Minibinder mutations against the integrase zinc-binding domain-containing protein of Coprinopsis marcescibilis

Target sequence: MISLENEDSPQGISVPEIIQGQYNKCRFFRTVVHNPHQYKNFDLENDLLYMKLEDGRRVLAIPECKFNGRNIREIIIGEAHSLLAHLGTRKTLDYLTDHVWWKKIGQ

Starting binder sequence: SPLEEFRLELAILRWLSKMLARAIKRYKARKGASPEEIKELAKKIKKRVRQMKLRLVLKYIRSQ

Co-folded model of the target and the binder:
Amino acid sequence: MISLENEDSPQGISVPEIIQGQYNKCRFFRTVVHNPHQYKNFDLENDLLYMKLEDGRRVLAIPECKFNGRNIREIIIGEAHSLLAHLGTRKTLDYLTDHVWWKKIGQ
Amino acid sequence: SPLEEFRLELAILRWLSKMLARAIKRYKARKGASPEEIKELAKKIKKRVRQMKLRLVLKYIRSQ
């Protein structure tokens, strides 16, 4: 009895919960977290790292990490590709860079 | 576990789908799209998200 709408309930796990505290496992983000005054285009809020964009928006920084043996970045890319079918890699990359950030997102 | 895989994939899909409203708003700002074009794009994306959620559910059921 799995309802697609019920999967949005508070009992599900969320992306912030998955990546919270994982920044120290990523060399670049570890440096950002430990040197906040040197990286003013990043904000650390509630143990989540955000990159500030020129237009005033913030995008969530996604660390290189695994959850239950799965690479989080790989799932994000795969689902974004499937969601934006027929738009190609460039459009998928454009969408992702509007919402998330990591150093090699185009890879 | 299959349940944990399902929860993880679904959590990421939900998160991506929540950002679609922002993408639609920025698309309007960038392209000067008509209200009808925006409405049609939103419908297509919403339908695609439902299809992807169903595929995740079926993948989980088959793993049982």
């Amino acid at each position: 009895m799995i309802s697609l709408e019920n999967e949005d309930s508070p009992q599900g796990i969320s992306v912030p919960e998955i990546i919270q505290g994982q920044y120290n496992k990523c060399r670049f983000f570890r440096t950002v977290v430990h040197n906040p005054h040197q990286y003013k285009n990043f904000d650390l809020e509630n143990d989540l790292l955000y990159m500030k964009l020129e237009d005033g928006r913030r995008v969530l920084a996604i660390p290189e990490c695994k959850f239950n043996g799965r690479n989080i970045r790989e799932i994000i890319i795969g689902e974004a590709h499937s969601l934006l079918a027929h738009l190609g890699t460039r459009k998928t990359l454009d969408y992702l860079t509007d919402h998330v950030w990591w150093k090699k997102i185009g890879q | 576990s299959p349940l944990e895989e399902f929860r993880l994939e679904l959590a990421i899909l939900r998160w991506l789908s929540k950002m679609l409203a922002r993408a639609i708003k920025r698309y309007k700002a960038r392209k000067g799209a008509s209200p009808e074009e925006i409405k049609e794009l939103a419908k297509k994306i919403k339908k695609r998200v439902r299809q992807m959620k169903l595929r995740l559910v079926l993948k989980y059921i088959r793993s049982q």

All structures and binding outcomes described here come from computation, and none has been measured.

1. The first candidate carries E4->L, near the start of the binder's first helix, where the glutamate rests against target N68. Predicted affinity is essentially unchanged, and the starting design remains the parent sequence. Leucine meets N68 too, which suggests that this contact does not require a charged side chain.

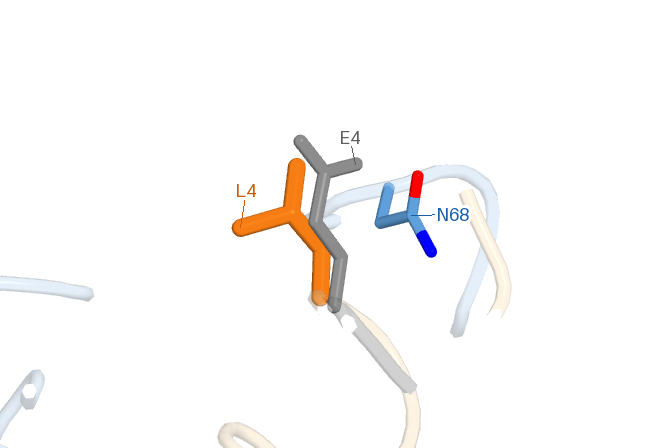
E4->L beside target N68, with the old side chain in gray, the new one in orange and target residues in blue. These views use one predicted model apiece and draw its polar contacts as dashes; the discussion ignores those that don't recur across predictions.

2. W15->F + M19->I + R30->L alters the first helix. W15 sits among target V15, L60, I62, I76 and V100, M19 touches target H99 and makes a backbone hydrogen bond to it, and R30 has no lasting contact. The result is a predicted loss. F15 no longer reaches I62 or I76, and I19 stays against H99 without the hydrogen bond. A smaller ring may underfill the hydrophobic pocket, although the mutations are not tested separately.

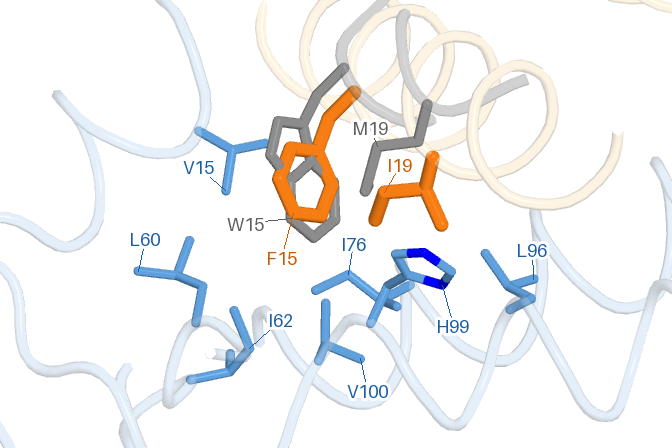
W15->F + M19->I with target V15, L60, I62, I76, H99 and V100.

3. L20->F enlarges a first-helix side chain that lies against target L83 and Y95. Predicted affinity increases, and this candidate becomes the parent sequence. F20 keeps those neighbours and adds target A80, L84 and L96, so the ring probably fills a nonpolar hollow that leucine only partly occupies. Binder A23 and Y27 also gain contact with target D98 and Y95, respectively, while the backbone hydrogen bond from binder L16 to Y95 disappears.

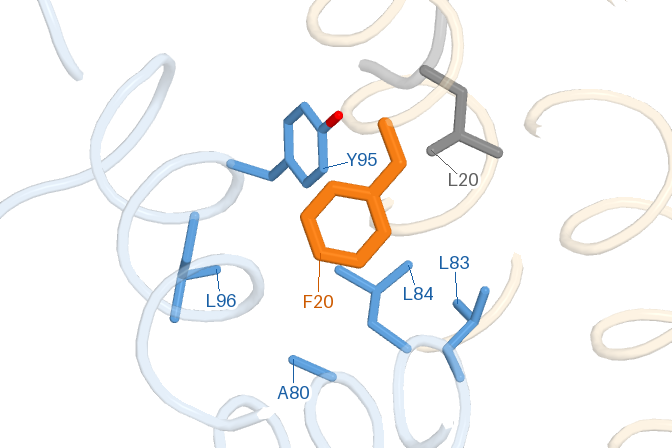
L20->F among target A80, L83, L84, Y95 and L96.

4. R7->E + L16->R + F20->M changes a residue that grazes target Q11 and I13, a leucine against target E79 and A80, and the newly adopted phenylalanine. Computed binding goes down sharply. The candidate cannot be placed reliably on the target, so its contacts are unknown. Putting a charge on the helix's nonpolar face and removing the ring at position 20 are both plausible causes.

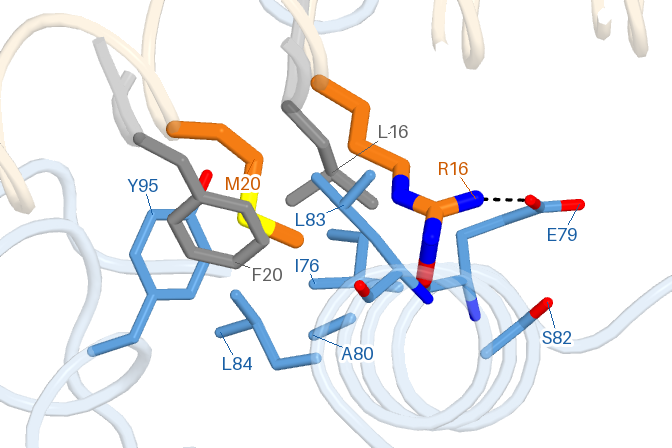
L16->R + F20->M with target I76, E79, A80, L83, L84 and Y95.

5. R26->H + M52->F + L56->T involves both helices. R26 forms a salt bridge with target D98 beside the like-charged target R57, M52 lies across target E79, S82 and L83, and L56 has no regular partner. This candidate is expected to be a much weaker binder. Its modelled position is too uncertain to read contacts from. Histidine may fail to replace the salt bridge, or a rigid ring may not fit where flexible methionine does.

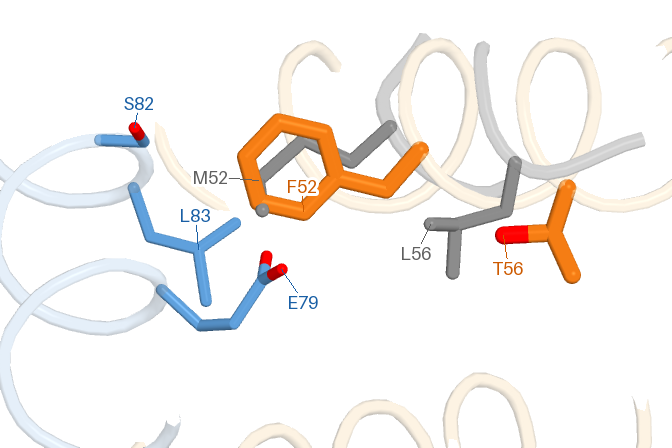
M52->F + L56->T near target E79, S82 and L83.

6. L41->I + R48->Y + L56->I falls entirely on the second helix. L41 touches target L87, R48 leans on target L83 and hydrogen-bonds to the backbone and side chain of target S82, and L56 is unengaged. A large predicted loss follows. Y48 turns to target H86 and L87, I41 loses its contact, and I56 only brushes target E79. Binder I45 also leaves target L84, suggesting that this helix is less well seated.

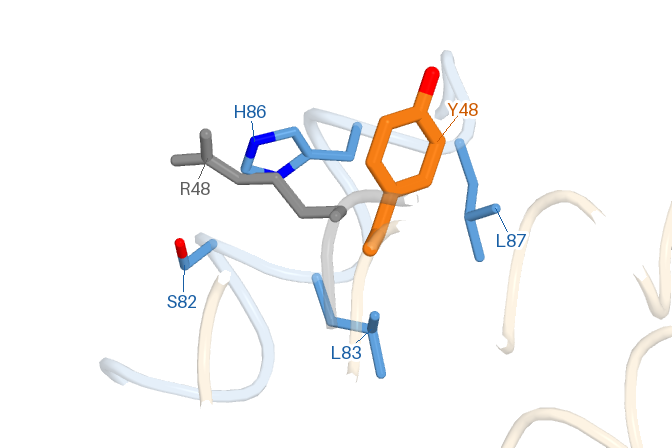
R48->Y with target S82, L83, H86 and L87.

7. I45->F places a ring where the second helix meets target L83 and L84. Computed binding stays about level, and the mutation is not kept. F45 touches the same leucines, while binder L16 gains target I76 and L83 and binder A23 loses target D98. The site appears to tolerate extra bulk without rewarding it.

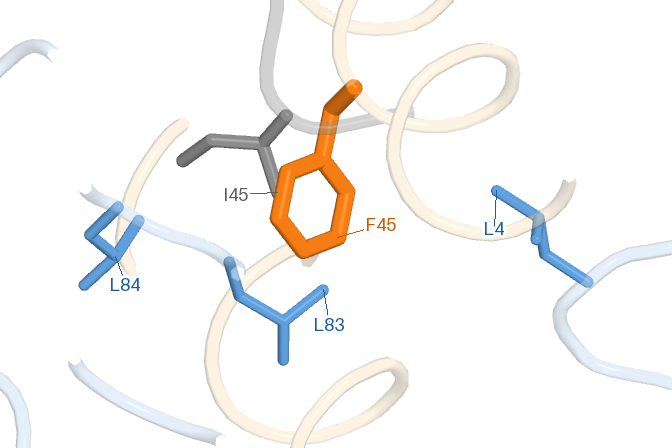
I45->F with target L4, L83 and L84.

8. W15->Y replaces the tryptophan that, in the parent sequence, contacts target V15, I62, I76 and V100. Predicted affinity decreases. Tyrosine reaches only target V15 and L60. Farther along the helix, binder F20 loses target Y95, and binder A23 and R26 lose their contact and salt bridge, respectively, with target D98. As with phenylalanine in candidate 2, the smaller ring seems unable to span the pocket.

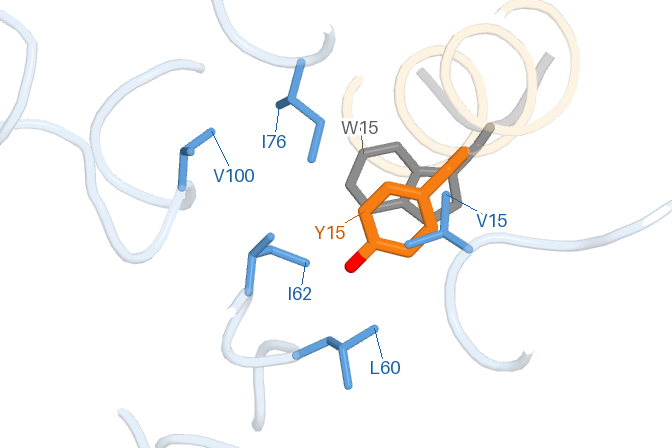
W15->Y among target V15, L60, I62, I76 and V100.

9. R14->V + M52->L + V57->A shortens three side chains. R14 skims target D8, M52 covers target E79, S82 and L83, and V57 has only a faint contact with target I2 and L4. Computed binding goes down. V14 settles against D8, L52 keeps S82 and L83 but loses E79, and A57 has no stable partner. Methionine's reach may matter, though its share of the loss cannot be separated out.

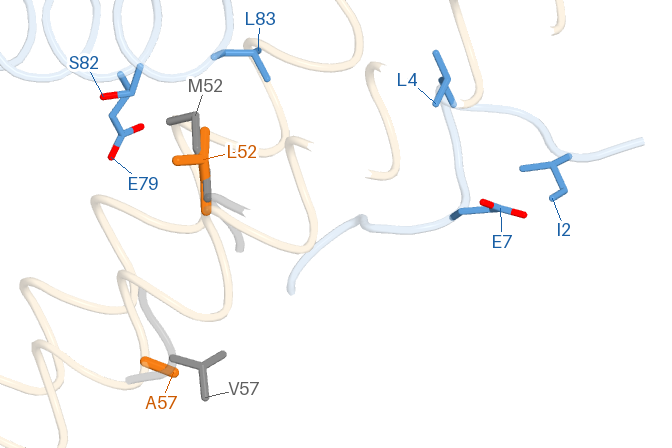
M52->L + V57->A with target I2, L4, E79, S82 and L83.

10. F6->R + L41->R + R48->S replaces a phenylalanine with no persistent contact, the leucine against target L87, and the arginine on target S82 and L83. Predicted affinity decreases steeply. R6 lands near the positive target R70, R41 only grazes L87, and S48 skims L83 without the hydrogen bonds to S82. Charge repulsion and a looser second helix could both contribute.

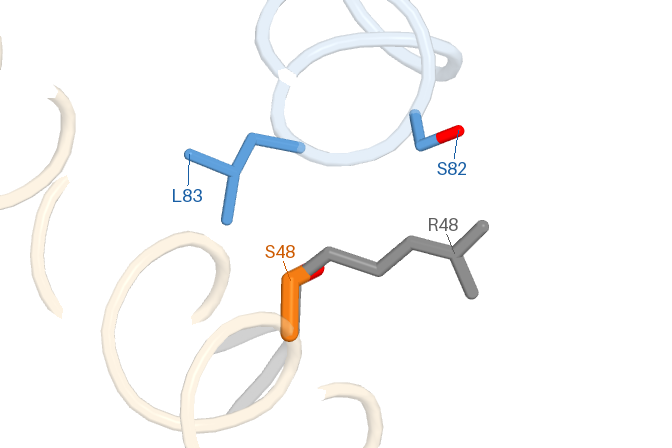
R48->S beside target S82 and L83.

11. E9->D shortens a first-helix acid that forms a salt bridge with target R70 and lies near the negative target E79. The candidate is expected to be a weaker binder. D9 keeps both relationships, but binder E5 loses its own salt bridge to R70 and binder L8 loses target I18. Holding the bridge with a shorter side chain may pull this end of the helix out of place.

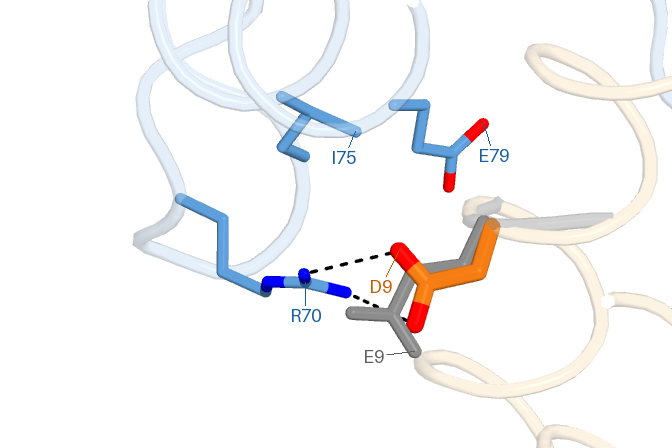
E9->D with target R70, I75 and E79.

12. L13->M changes a first-helix residue whose contact is a backbone hydrogen bond to target E79. The predicted loss is large. That bond survives and binder L16 gains target I76, while binder L41 and I45 lose target L87 and L84. The local contacts do not explain the result, although L13 might help position the second helix.

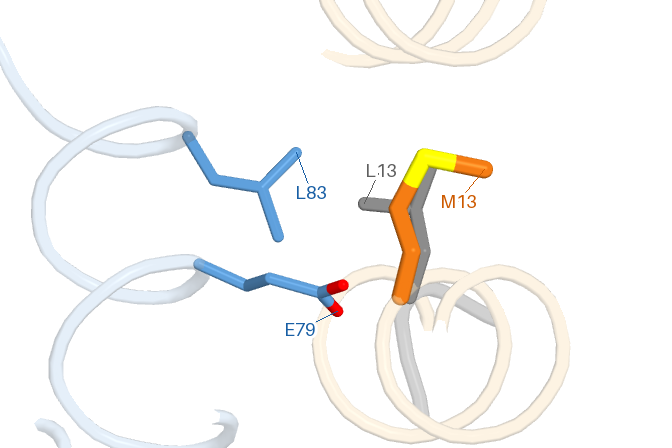
L13->M near target E79 and L83.

13. A11->Y puts a large aromatic group where the first helix meets I13, in a target loop. Computed binding goes down by a wide margin. Y11 still touches only I13, and binder W15 loses target I62 while binder L16 gains target I76. The ring may crowd a close approach and disturb the nearby tryptophan pocket.

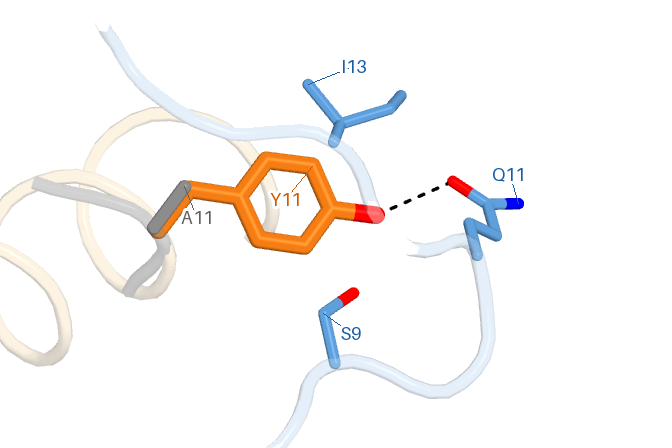
A11->Y with target S9, Q11 and I13.

14. E4->K + R7->T + R48->E reverses two charges and removes another. In the parent sequence, E4 hydrogen-bonds to target N68, R7 brushes target Q11 and I13, and R48 engages target S82 and L83. The outcome is a predicted loss. K4 and E48 stay against N68 and L83 but give up the hydrogen bonds, and T7 rests on I13. Losing the bonds to S82 is a possible cause shared with candidates 6 and 10, though none of them isolates it.

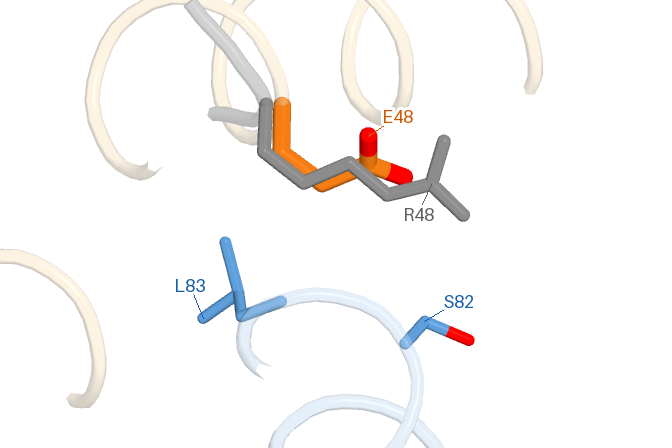
R48->E beside target S82 and L83.

15. A23->L enlarges a first-helix residue that faces target Y95 and D98. Predicted affinity decreases. Leucine keeps these neighbours and adds target H99, so the contacts alone do not account for the loss. The gap may be too tight for it, or too polar beside D98.

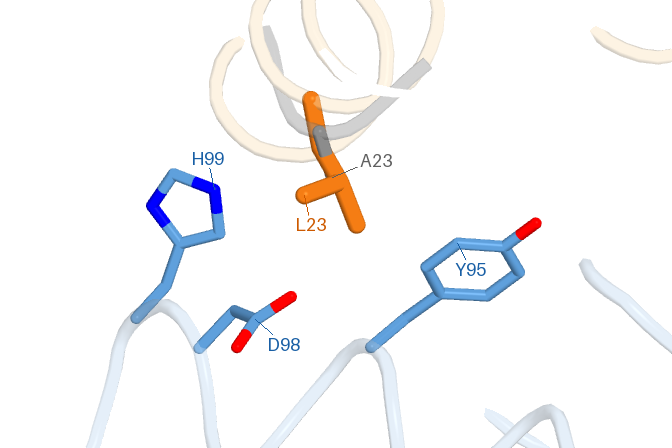
A23->L with target Y95, D98 and H99.

16. R7->M + A23->L + K59->L repeats that mutation and removes two positive charges, one skimming target Q11 and I13 and the other near target R70. This candidate is expected to be a far weaker binder than the parent sequence. M7 moves to target P10, L23 touches target Y95 and D98, L59 has no lasting contact, and binder V49 loses target L83. Since A23->L alone costs less, the other mutations probably add to the loss, despite removing a like-charge pairing.

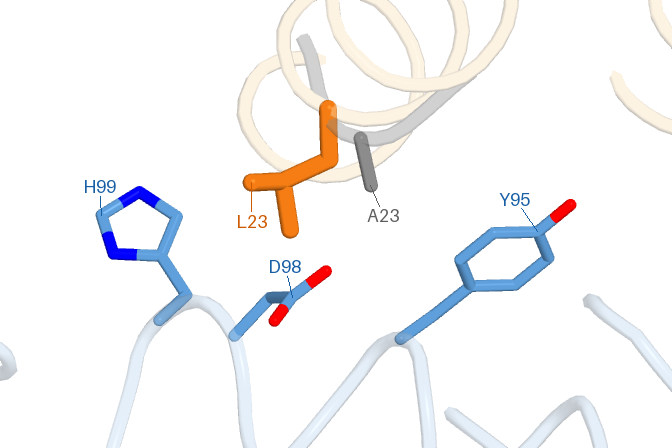
A23->L in this combination, with target Y95, D98 and H99.

17. I12->N + F20->Y + K59->D changes an isoleucine against target I75, I76 and E79, the ring in the hollow around target L84 and L96, and the lysine near target R70. A large predicted loss results. No dependable bound arrangement emerges, so any explanation is tentative. An amide at position 12 and a hydroxyl at position 20 could both be costly to bury among nonpolar side chains.

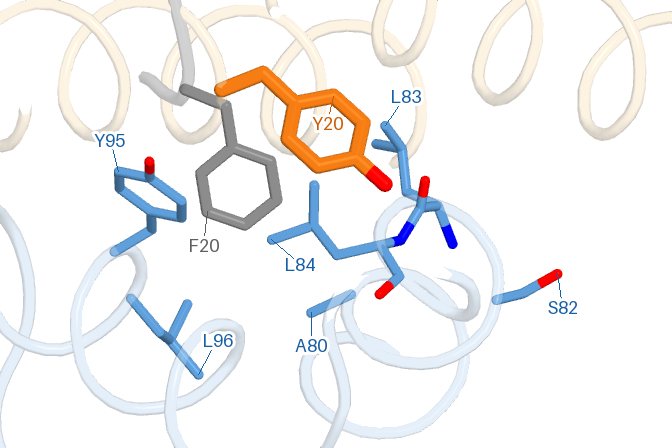
F20->Y laid onto the pose of the parent sequence, with target A80, L83, L84, Y95 and L96.

18. M19->I + I24->Q + L41->E spans both helices. M19 lies against target H99 and V100, I24 just reaches target Y95, and L41 touches target L87. Computed binding goes up, and all three mutations are kept. I19 retains only H99, Q24 makes fuller contact with Y95, and E41 adds a hydrogen bond to target H86 while staying against L87. Longer polar side chains may suit this edge of the interface, but no single mutation can be credited.

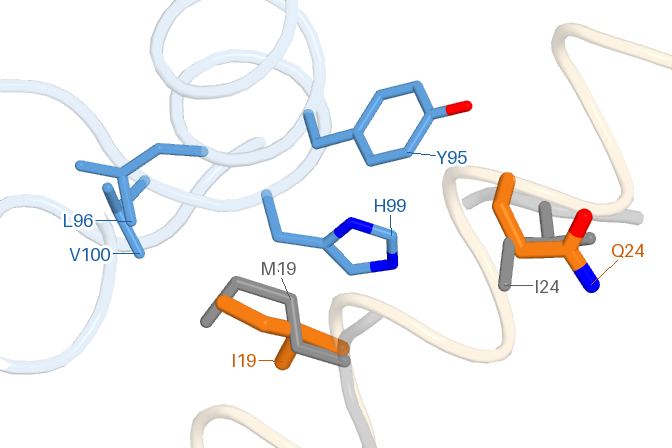
M19->I + I24->Q with target Y95, L96, H99 and V100.

Candidate 18 is the best design overall. It carries M19->I + L20->F + I24->Q + L41->E and shows a large predicted gain over the start.

Final binder sequence: SPLEEFRLELAILRWLSKIFARAQKRYKARKGASPEEIKEEAKKIKKRVRQMKLRLVLKYIRSQ

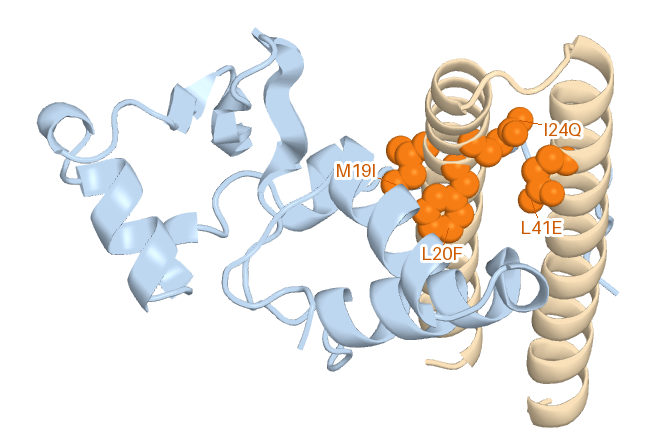
The whole final complex, with the target in pale blue, the binder in pale orange and the side chains that differ from the start as orange spheres.

For this target, the predictions favor a hydrophobic face along the binder's first helix. Binder L8 and I12 cover the patch around target I72 and I75, W15 spans the pocket of target V15, I62, I76 and V100, and L16 lies over target I76, E79 and A80. Phenylalanine at binder position 20, reaching target L84 and L96, gives the only predicted gain traced to a single mutation. Alanine is favored over the larger residues tried at positions 11 and 23.

Around that face, the predictions favor binder glutamates at 5 and 9 for target R70, and arginine at 26 for target D98. On the second helix, they favor R48 for hydrogen bonding to target S82, flexible M52 over target L83, and E41 beside target H86. The evidence for positions 26, 41, 48 and 52 comes from combined mutations, and that for position 5 from contacts alone. The changes to avoid, by these predictions, are smaller rings at binder position 15, a shorter acid at 9, methionine at 13, added bulk at 11 or 23 and, less certainly, polar or charged groups at 12, 16 and 20.